The target is an AsnC family transcriptional regulator from Actinomycetota, possibly a single domain of it: MVEAFLLIQCDMGTGAAVTGEIRKVPGVVLAHYVTGPYDLVARVEAEDLGTLSKLVDEVQLVPGVTRTMTCPILKV

The starting antibody Fv, numbered sequentially along each chain: VH: EVKLQQSGAELARPGTSVKLSCKASGYLSKRTLFQWIKQRPGQGLEWIGAVIWRSGVTRFSQKFKGKATLTADKSSSTAYMQLSSLSSEDSAVYFCARRVVETSPRTYYIGMYWGQGTSVTVSA VL: DIVMTQSQKFMSTSIGDRVSITCKASQNIYFFLAWYQQKPGQSPKLLIYSASNRNTGVPDRFIGSESGTDFTLTISNMQSEDLADYFCQQLSPLDGAFGAGTKLELK

The two are predicted to dock like this:
């Protein structure tokens, strides 16, 4: 099990729509439209890094998504 | 300019399978998917499903689960659809279409590029 | 699966008229909708993406709009080359369902 946060930027005016579509992607546990340098933050789960990469590819196909950053959760 | 070339017409017998191809020319970005669409003569467009170019992940309409299999071969820039257990209801024109999300500093675009269609005829 | 409903199969119109073609989604799809034009023997062509954005080369007489789950393609000042079938499609990567289509015909 790999867990990560995705930091997502989207085009102006697309935040609510993109958030709604991101929530439908398998492996997205939660997603929120936020303030700050990124527009959305999603927490995601995947079986392994390969599956995580496939999830990110699907997120990037949502119209309005311009950039993503994947932040794997470290166990400390 | 991206062009899609689909394979030639298929004549098949009931109960057999066919594999259709859709070859892209030009560069294919990571934000590409290929979708497949059925159109019977005089009828509307039916979405079969899609394959995400980079990952190979597929999505299908409920009607075509178990009927269609979608794959992508990056080395040849070709998307494939296999139709199994053919019946007369599968006689149609099948389109592939490449959808791409392109971004710029101030907006985004949806690029949509259609193949010419492949006719499949199923007869005894 | 999301259902896209185009309630009018045929619409009779005249050159120069203002024509509106409708499409209703069975649930909220936000702006994730495209409109296509198809002429006999041809592949469909993208007219509008994301509900209201004209594709490159599409005349400005084609106007896409939305209200909730209702989507409208309006053709202002209809031309003879606009006689065709029109389809809506949702743009989700997860589901690309089409409406059944609307055929524009001359009166």
């Amino acid at each position: 099990m790999v867990e990560a946060f995705l930091l997502i930027q989207c085009d102006m005016g697309t935040g609510a729509a993109v958030t709604g579509e991101i929530r439908k992607v398998p492996g997205v546990v939660l997603a929120h439209y936020v303030t700050g340098p990124y527009d959305l933050v999603a927490r995601v789960e995947a079986e392994d890094l390969g599956t995580l990469s496939k999830l990110v590819d699907e997120v990037q196909l949502v119209p309005g998504v311009t950039r993503t950053m994947t932040c794997p959760i470290l166990k400390v | 300019e991206v062009k899609l070339q689909q394979s030639g017409a298929e004549l098949a017998r009931p109960g057999t399978s066919v594999k259709l191809s859709c070859k892209a020319s030009g560069y294919l970005s990571k934000r590409t998917l290929f979708q497949w669409i059925k159109q019977r003569p005089g009828q509307g467009l039916e979405w079969i499903g899609a394959v995400i170019w980079r990952s190979g992940v597929t999505r299908f309409s409920q009607k075509f689960k178990g009927k269609a299999t979608l794959t992508a071969d990056k080395s040849s820039s070709t998307a494939y659809m296999q139709l199994s257990s053919l019946s007369s209801e599968d006689s149609a024109v099948y389109f592939c279409a490449r959808r791409v999300v392109e971004t710029s500093p101030r907006t985004y675009y949806i690029g949509m590029y259609w193949g010419q269609g492949t006719s499949v005829t199923v007869s005894a | 699966d999301i259902v896209m409903t185009q309630s009018q199969k045929f619409m009779s119109t005249s050159i120069g008229d203002r024509v509106s073609i409708t499409c209703k989604a069975s649930q909220n799809i936000y702006f994730f909708l495209a409109w296509y034009q198809q002429k006999p023997g041809q592949s469909p062509k993208l007219l509008i993406y994301s509900a209201s954005n004209r594709n490159t080369g599409v005349p400005d007489r084609f106007i896409g709009s939305e209200s909730g789950t209702d989507f409208t393609l309006t053709i202002s000042n209809m031309q003879s080359e606009d006689l065709a079938d029109y389809f809506c499609q949702q743009l989700s990567p997860l589901d690309g369902a089409f409406g059944a289509g609307t055929k524009l015909e001359l009166k």

All structures and effects on binding here are computed predictions, and none has been tested by experiment.

Following heavy-chain V101I/Y109R and light-chain L94F, the complex is predicted to be more stable, and this variant becomes the working design. In heavy-chain CDR3, I101 keeps valine's contact with the target's L61 and also reaches P63, while position 109 has no consistent target contact before or after. In light-chain CDR3, F94 rests against the target's V25 and E58, where leucine met K24. Light-chain F31 also picks up the target's P63. Fuller hydrophobic coverage may explain the gain, but no single change can be credited.

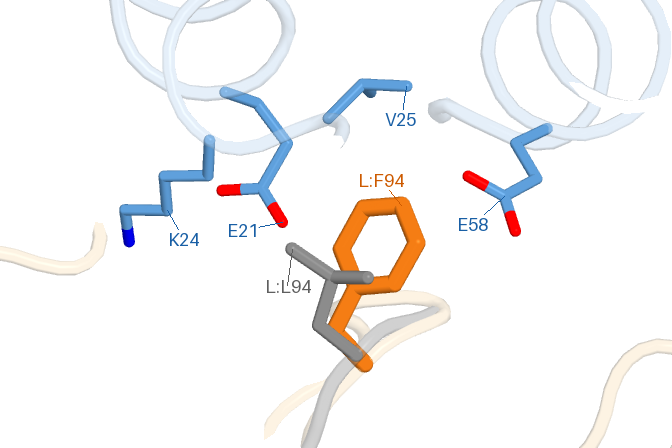
Light-chain L94F near target E21, K24, V25 and E58, with the old side chain in gray, the new one in orange and target residues in blue. The close-ups each come from a single predicted structure, whose polar contacts are dashed; the discussion ignores those that don't recur across predictions.

Owing to heavy-chain T107I, the modeled complex weakens, so the change is dropped. This CDR3 threonine hydrogen-bonds to D11 in a target loop, whereas isoleucine only grazes D11 and T66. Heavy-chain I101 loses the target's P63, and a new salt bridge from heavy-chain R106 to the target's D39 does not make up the difference. A larger, nonpolar side chain is probably a poor neighbor for aspartate.

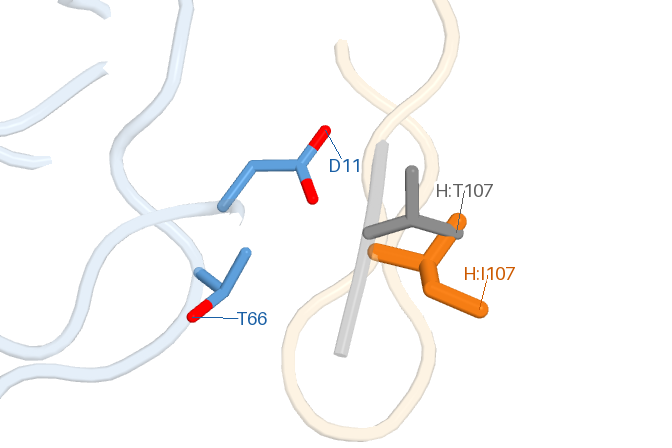
Heavy-chain T107I beside target D11 and T66.

With heavy-chain T107S, the binder is expected to hold the target about as before, and the working design keeps threonine. Serine also gives up the hydrogen bond to the target's D11, and heavy-chain R106 again pairs with the target's D39. That hydrogen bond therefore looks dispensable, and being small and polar may be what counts here.

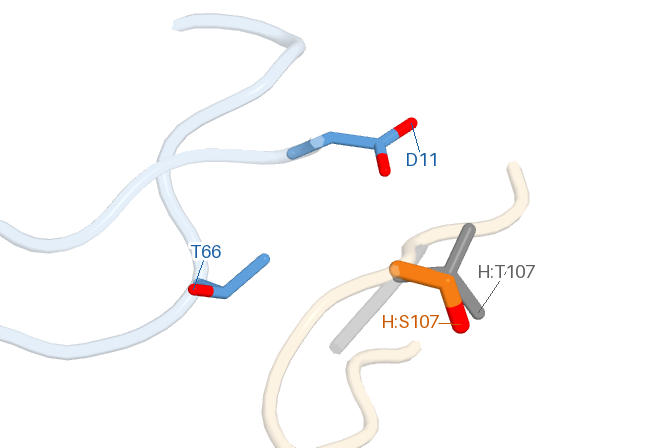
Heavy-chain T107S beside target D11 and T66.

The predicted effect of heavy-chain R31K/V57T/T103D is to weaken binding, and the variant is set aside. R31, in CDR1, hydrogen-bonds to the target backbone at Q60, V65 and T66, while lysine keeps only the bond to V65. Arginine's broad guanidinium group can span backbone carbonyls that a single amine struggles to reach together. The other changes loosen heavy-chain 57 from the target's K54 and heavy-chain 103 from its T66, so the cost may be shared.

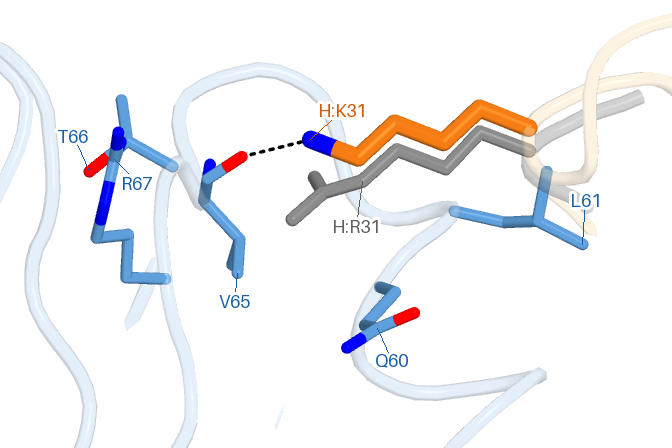
Heavy-chain R31K near target Q60, V65 and T66.

The heavy-chain T32W/I101K/Y108E variant should bind far less avidly than the working design, which stays as it is. K101 forms hydrogen bonds to the target backbone at Q60, V62 and V65, while heavy-chain R31 loses its own to Q60 and V65, suggesting that the two compete. E108 still meets the target's P63 and G64, but puts a negative charge beside its D11, where tyrosine sat comfortably. W32, like threonine, hardly reaches the target's L61.

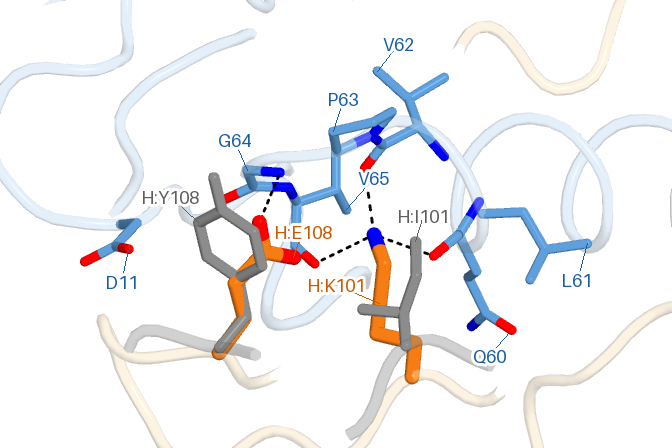
Heavy-chain I101K/Y108E among target D11, Q60, L61, V62, P63, G64 and V65.

Adding light-chain F31Y should make binding tighter, and it joins the working design. This CDR1 ring stays against the target's T14, A17 and P63, and its new hydroxyl hydrogen-bonds to the backbone of P63. Nearby, light-chain Y30 gains the target's A16 and light-chain F94 gains its K24. The likely benefit is a polar anchor added at no cost to the ring's fit.

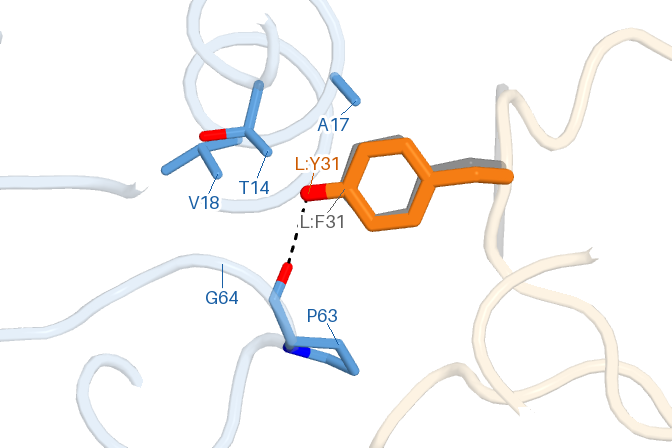
Light-chain F31Y with target T14, A17 and P63.

After heavy-chain T32F, the complex is computed to be less stable, so threonine stays. Phenylalanine makes no more of the target's L61 than threonine does, and neighboring heavy-chain R31 loses its hydrogen bond to the target's Q60. The same bond disappears in the variant with tryptophan here, which suggests that bulk at this position disturbs the arginine.

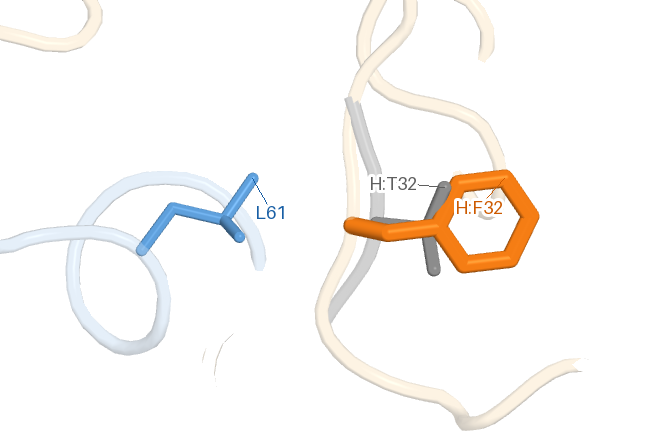
Heavy-chain T32F near target L61.

With light-chain L91Q, the complex is predicted to strengthen, and the change is carried forward. Leucine and glutamine alike only skim the target's P63 from CDR3. Light-chain S92 and F94 actually lose contact with the target's E21, and light-chain Y30 with its A16. The contacts do not explain this gain.

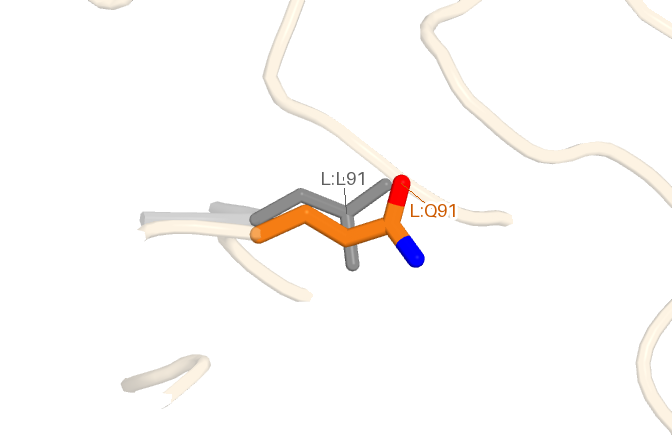
Light-chain L91Q, with no target residue close enough to be drawn.

Once light-chain F32M is introduced, the binder should hold the target much as before, and the working design retains phenylalanine. Methionine preserves this CDR1 position's contacts with the target's A17, E21 and P63 but misses V62, while light-chain Y30 regains the target's A16. A long, flexible hydrophobic side chain can apparently stand in for the ring.

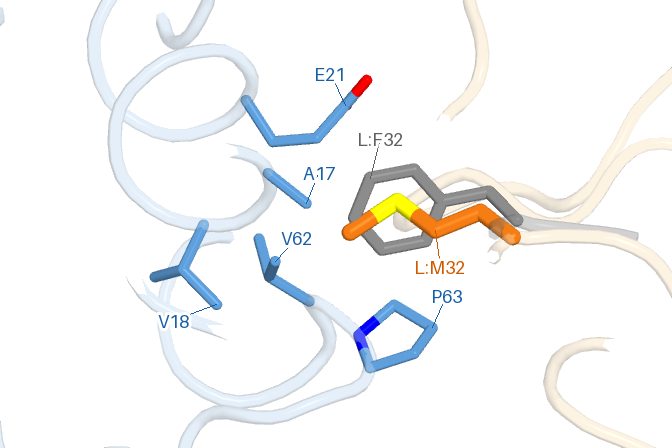
Light-chain F32M with target A17, E21, V62 and P63.

What light-chain Y31Q does to predicted binding is weaken it, so tyrosine remains. Glutamine merely brushes the target's G13, T14 and A17, and loses both the contact with P63 and the bond to its backbone. Hydrogen-bonding ability alone seems insufficient: the ring probably fills the space and holds the hydroxyl in position.

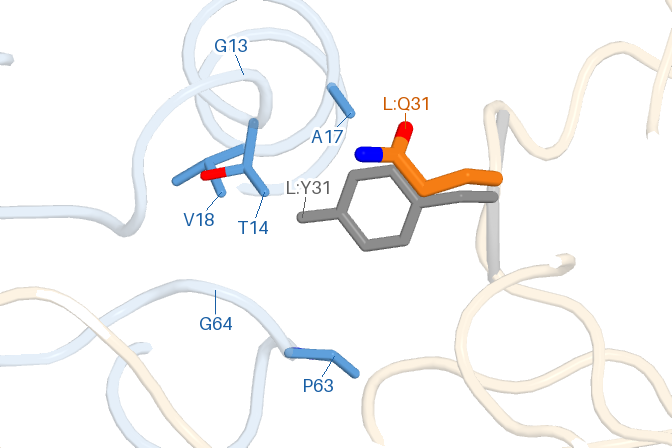
Light-chain Y31Q near target T14, A17 and P63.

The variant with heavy-chain R31L/R54N and light-chain Y31F is expected to bind far less avidly than the working design, and it is discarded. Heavy-chain L31 still touches the target's Q60, but its side chain cannot form hydrogen bonds. In heavy-chain CDR2, N54 replaces a salt bridge to the target's D57 with a neutral hydrogen bond. Light-chain F31 gives up the bond to the target's P63. Each change removes or softens a polar anchor, and the losses plausibly add up.

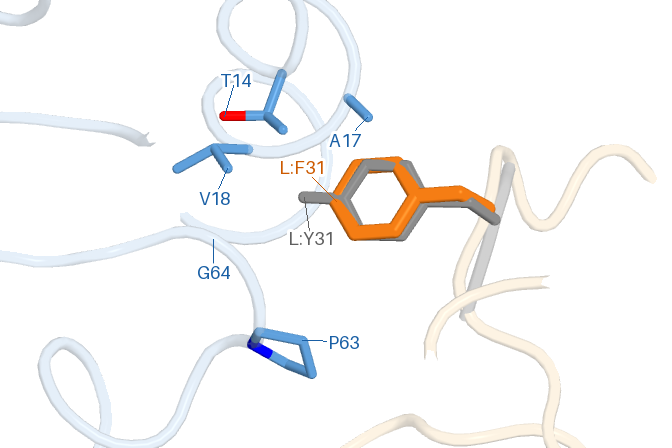
Light-chain Y31F with target T14, A17 and P63.

Adding heavy-chain R54Q/V57L/T103V should make binding much weaker, and none of these changes is kept. L57 and V103 maintain their predecessors' contacts with the target's K54 and T66, respectively. Q54 still lies against the target's D57 but has no charge to pair with it, and heavy-chain T107 loses its bond to the target's D11. The missing salt bridge is a reasonable suspect, though this variant does not isolate it.

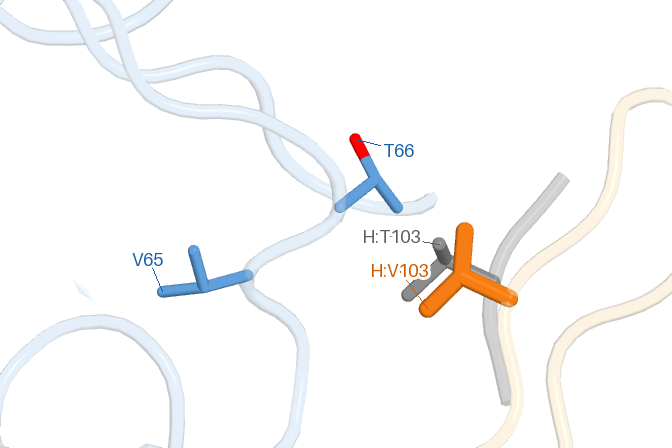
Heavy-chain T103V beside target V65 and T66.

Following heavy-chain R31V and light-chain Y30V/S92K, the complex is predicted to be far less stable, and the working design stands. The modeled binding arrangement is too uncertain for new contacts to be read. Valine cannot supply heavy-chain R31's hydrogen bonds, and it offers less surface than light-chain Y30 presents to the target's A17. Lysine adds length and charge where light-chain S92 sits near the target's E21. Which change matters most is unresolved.

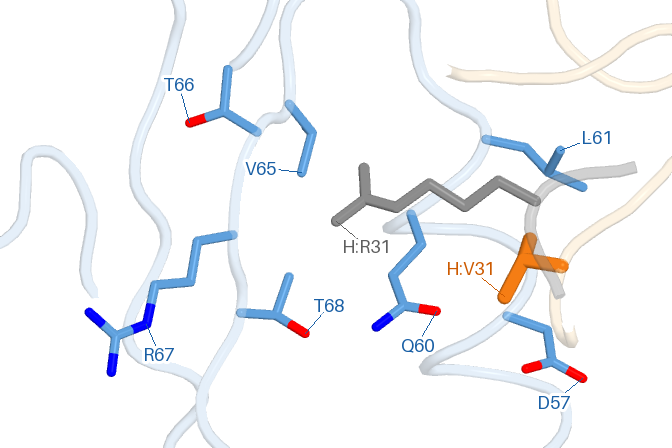
Heavy-chain R31V with target Q60, V65 and T66.

Owing to heavy-chain S55N/Y108P and light-chain Y31F, the modeled complex weakens sharply, and the variant is left behind. Heavy-chain N55 gains a hydrogen bond to the target's D57. However, heavy-chain P108 meets only the target's D11, where tyrosine also covers P63 and G64. Light-chain F31 loses the target's P63 entirely, and light-chain F32 loses its V62. Uncovering this target loop from several sides probably outweighs the new bond.

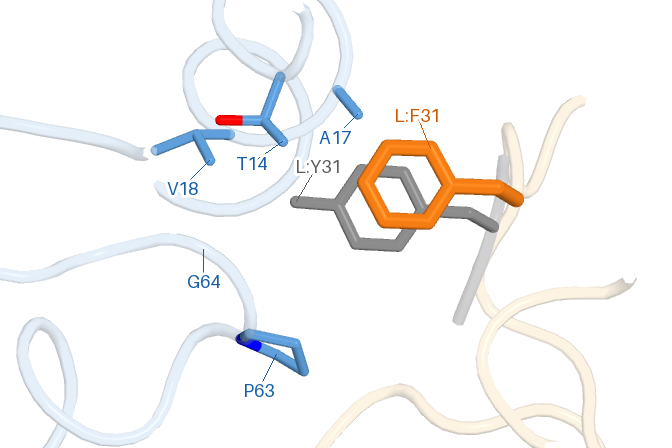
Light-chain Y31F near target T14, A17 and P63.

With heavy-chain R31N, the binder is expected to grip the target far more loosely, so arginine stays. Asparagine makes only glancing contact with the target's Q60 and L61, and the backbone bonds to Q60, V65 and T66 all vanish. Heavy-chain T107 also lets go of the target's D11. Because this change is made alone, it is direct evidence that the arginine matters, probably for its reach and its spread of hydrogen-bond donors.

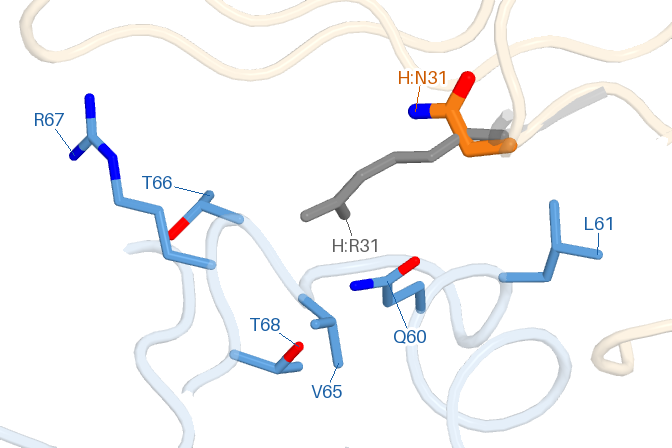
Heavy-chain R31N near target Q60, L61, V65 and T66.

The computed effect of light-chain S92N is to weaken binding greatly, and serine is retained. Asparagine hydrogen-bonds to the target's E21, which serine only grazes in the working design. Across the interface, though, heavy-chain R31 loses its bond to the target's T66 and its snug fit against Q60, and heavy-chain S55 slips off the target's D57. The larger side chain may shift the whole binder, buying a local bond at the expense of more valuable ones.

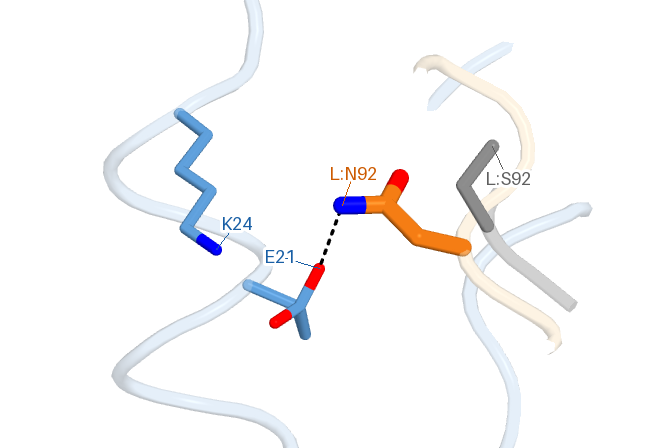
Light-chain S92N beside target E21 and K24.

The variant with heavy-chain Y108T/G111I and light-chain F32L should bind far less avidly than the working design, and it is not adopted. Heavy-chain T108 hydrogen-bonds to the target's D11 but leaves P63. Light-chain L32 keeps the target's E21 and P63 while losing A17 and V62. Heavy-chain I111, like glycine, has no consistent target contact, and heavy-chain R31 loses its bond to the target's T66. Reduced hydrophobic coverage may be responsible, though the changes cannot be separated.

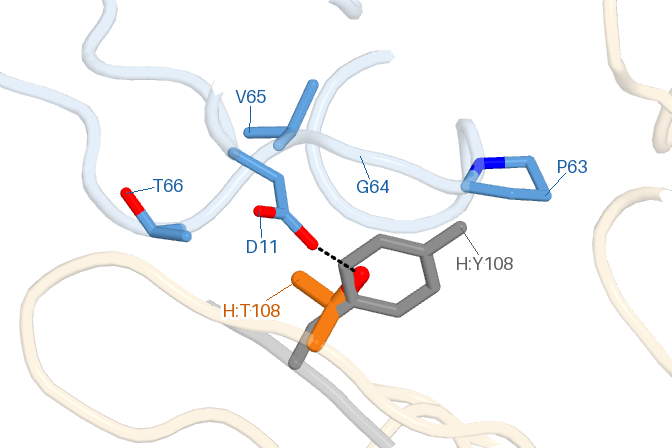
Heavy-chain Y108T among target D11, P63, G64 and T66.

The best design overall carries heavy-chain V101I/Y109R and light-chain F31Y/L91Q/L94F. It is predicted to bind far better than the starting design, with a confidently modeled interface: VH: EVKLQQSGAELARPGTSVKLSCKASGYLSKRTLFQWIKQRPGQGLEWIGAVIWRSGVTRFSQKFKGKATLTADKSSSTAYMQLSSLSSEDSAVYFCARRVIETSPRTYRIGMYWGQGTSVTVSA VL: DIVMTQSQKFMSTSIGDRVSITCKASQNIYYFLAWYQQKPGQSPKLLIYSASNRNTGVPDRFIGSESGTDFTLTISNMQSEDLADYFCQQQSPFDGAFGAGTKLELK

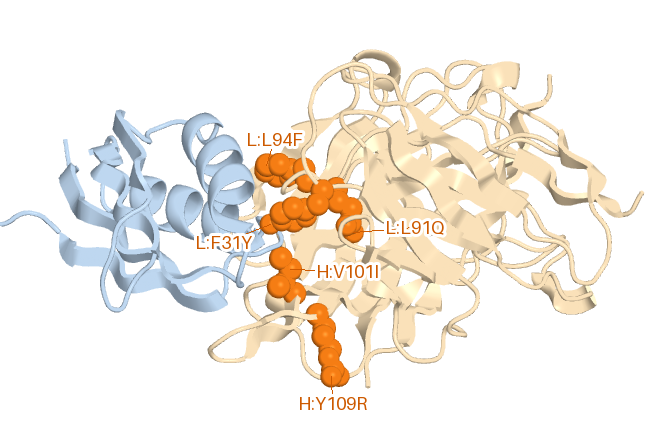
The final complex, with the target in pale blue, the binder in pale orange and side chains that differ from the start as orange spheres.

The predictions favor a binder that covers the target's L61–G64 stretch with hydrophobic side chains and bonds to the exposed backbone around it. The best-supported choices are arginine at heavy-chain 31, reaching the target's Q60, V65 and T66, and tyrosine at light-chain 31, combining a ring against the target's T14 and A17 with a hydrogen bond to P63. Light-chain 32 suits phenylalanine or methionine. Heavy-chain I101 and Y108 and light-chain F94 add coverage, and heavy-chain R54 pairs with the target's D57, though these are tested only alongside other changes. Heavy-chain R59, never varied, pairs with the target's E58. Glutamine is favored over leucine at light-chain 91, for reasons that remain unclear.

The predictions also favor a small polar residue at heavy-chain 107 and keeping heavy-chain 32 and light-chain 92 small. They argue against replacing heavy-chain R31 or crowding it with nearby bulk or positive charge, and, more tentatively, against placing an acid beside the target's D11. A new hydrogen bond appears worthwhile only when the existing anchors and hydrophobic coverage survive it.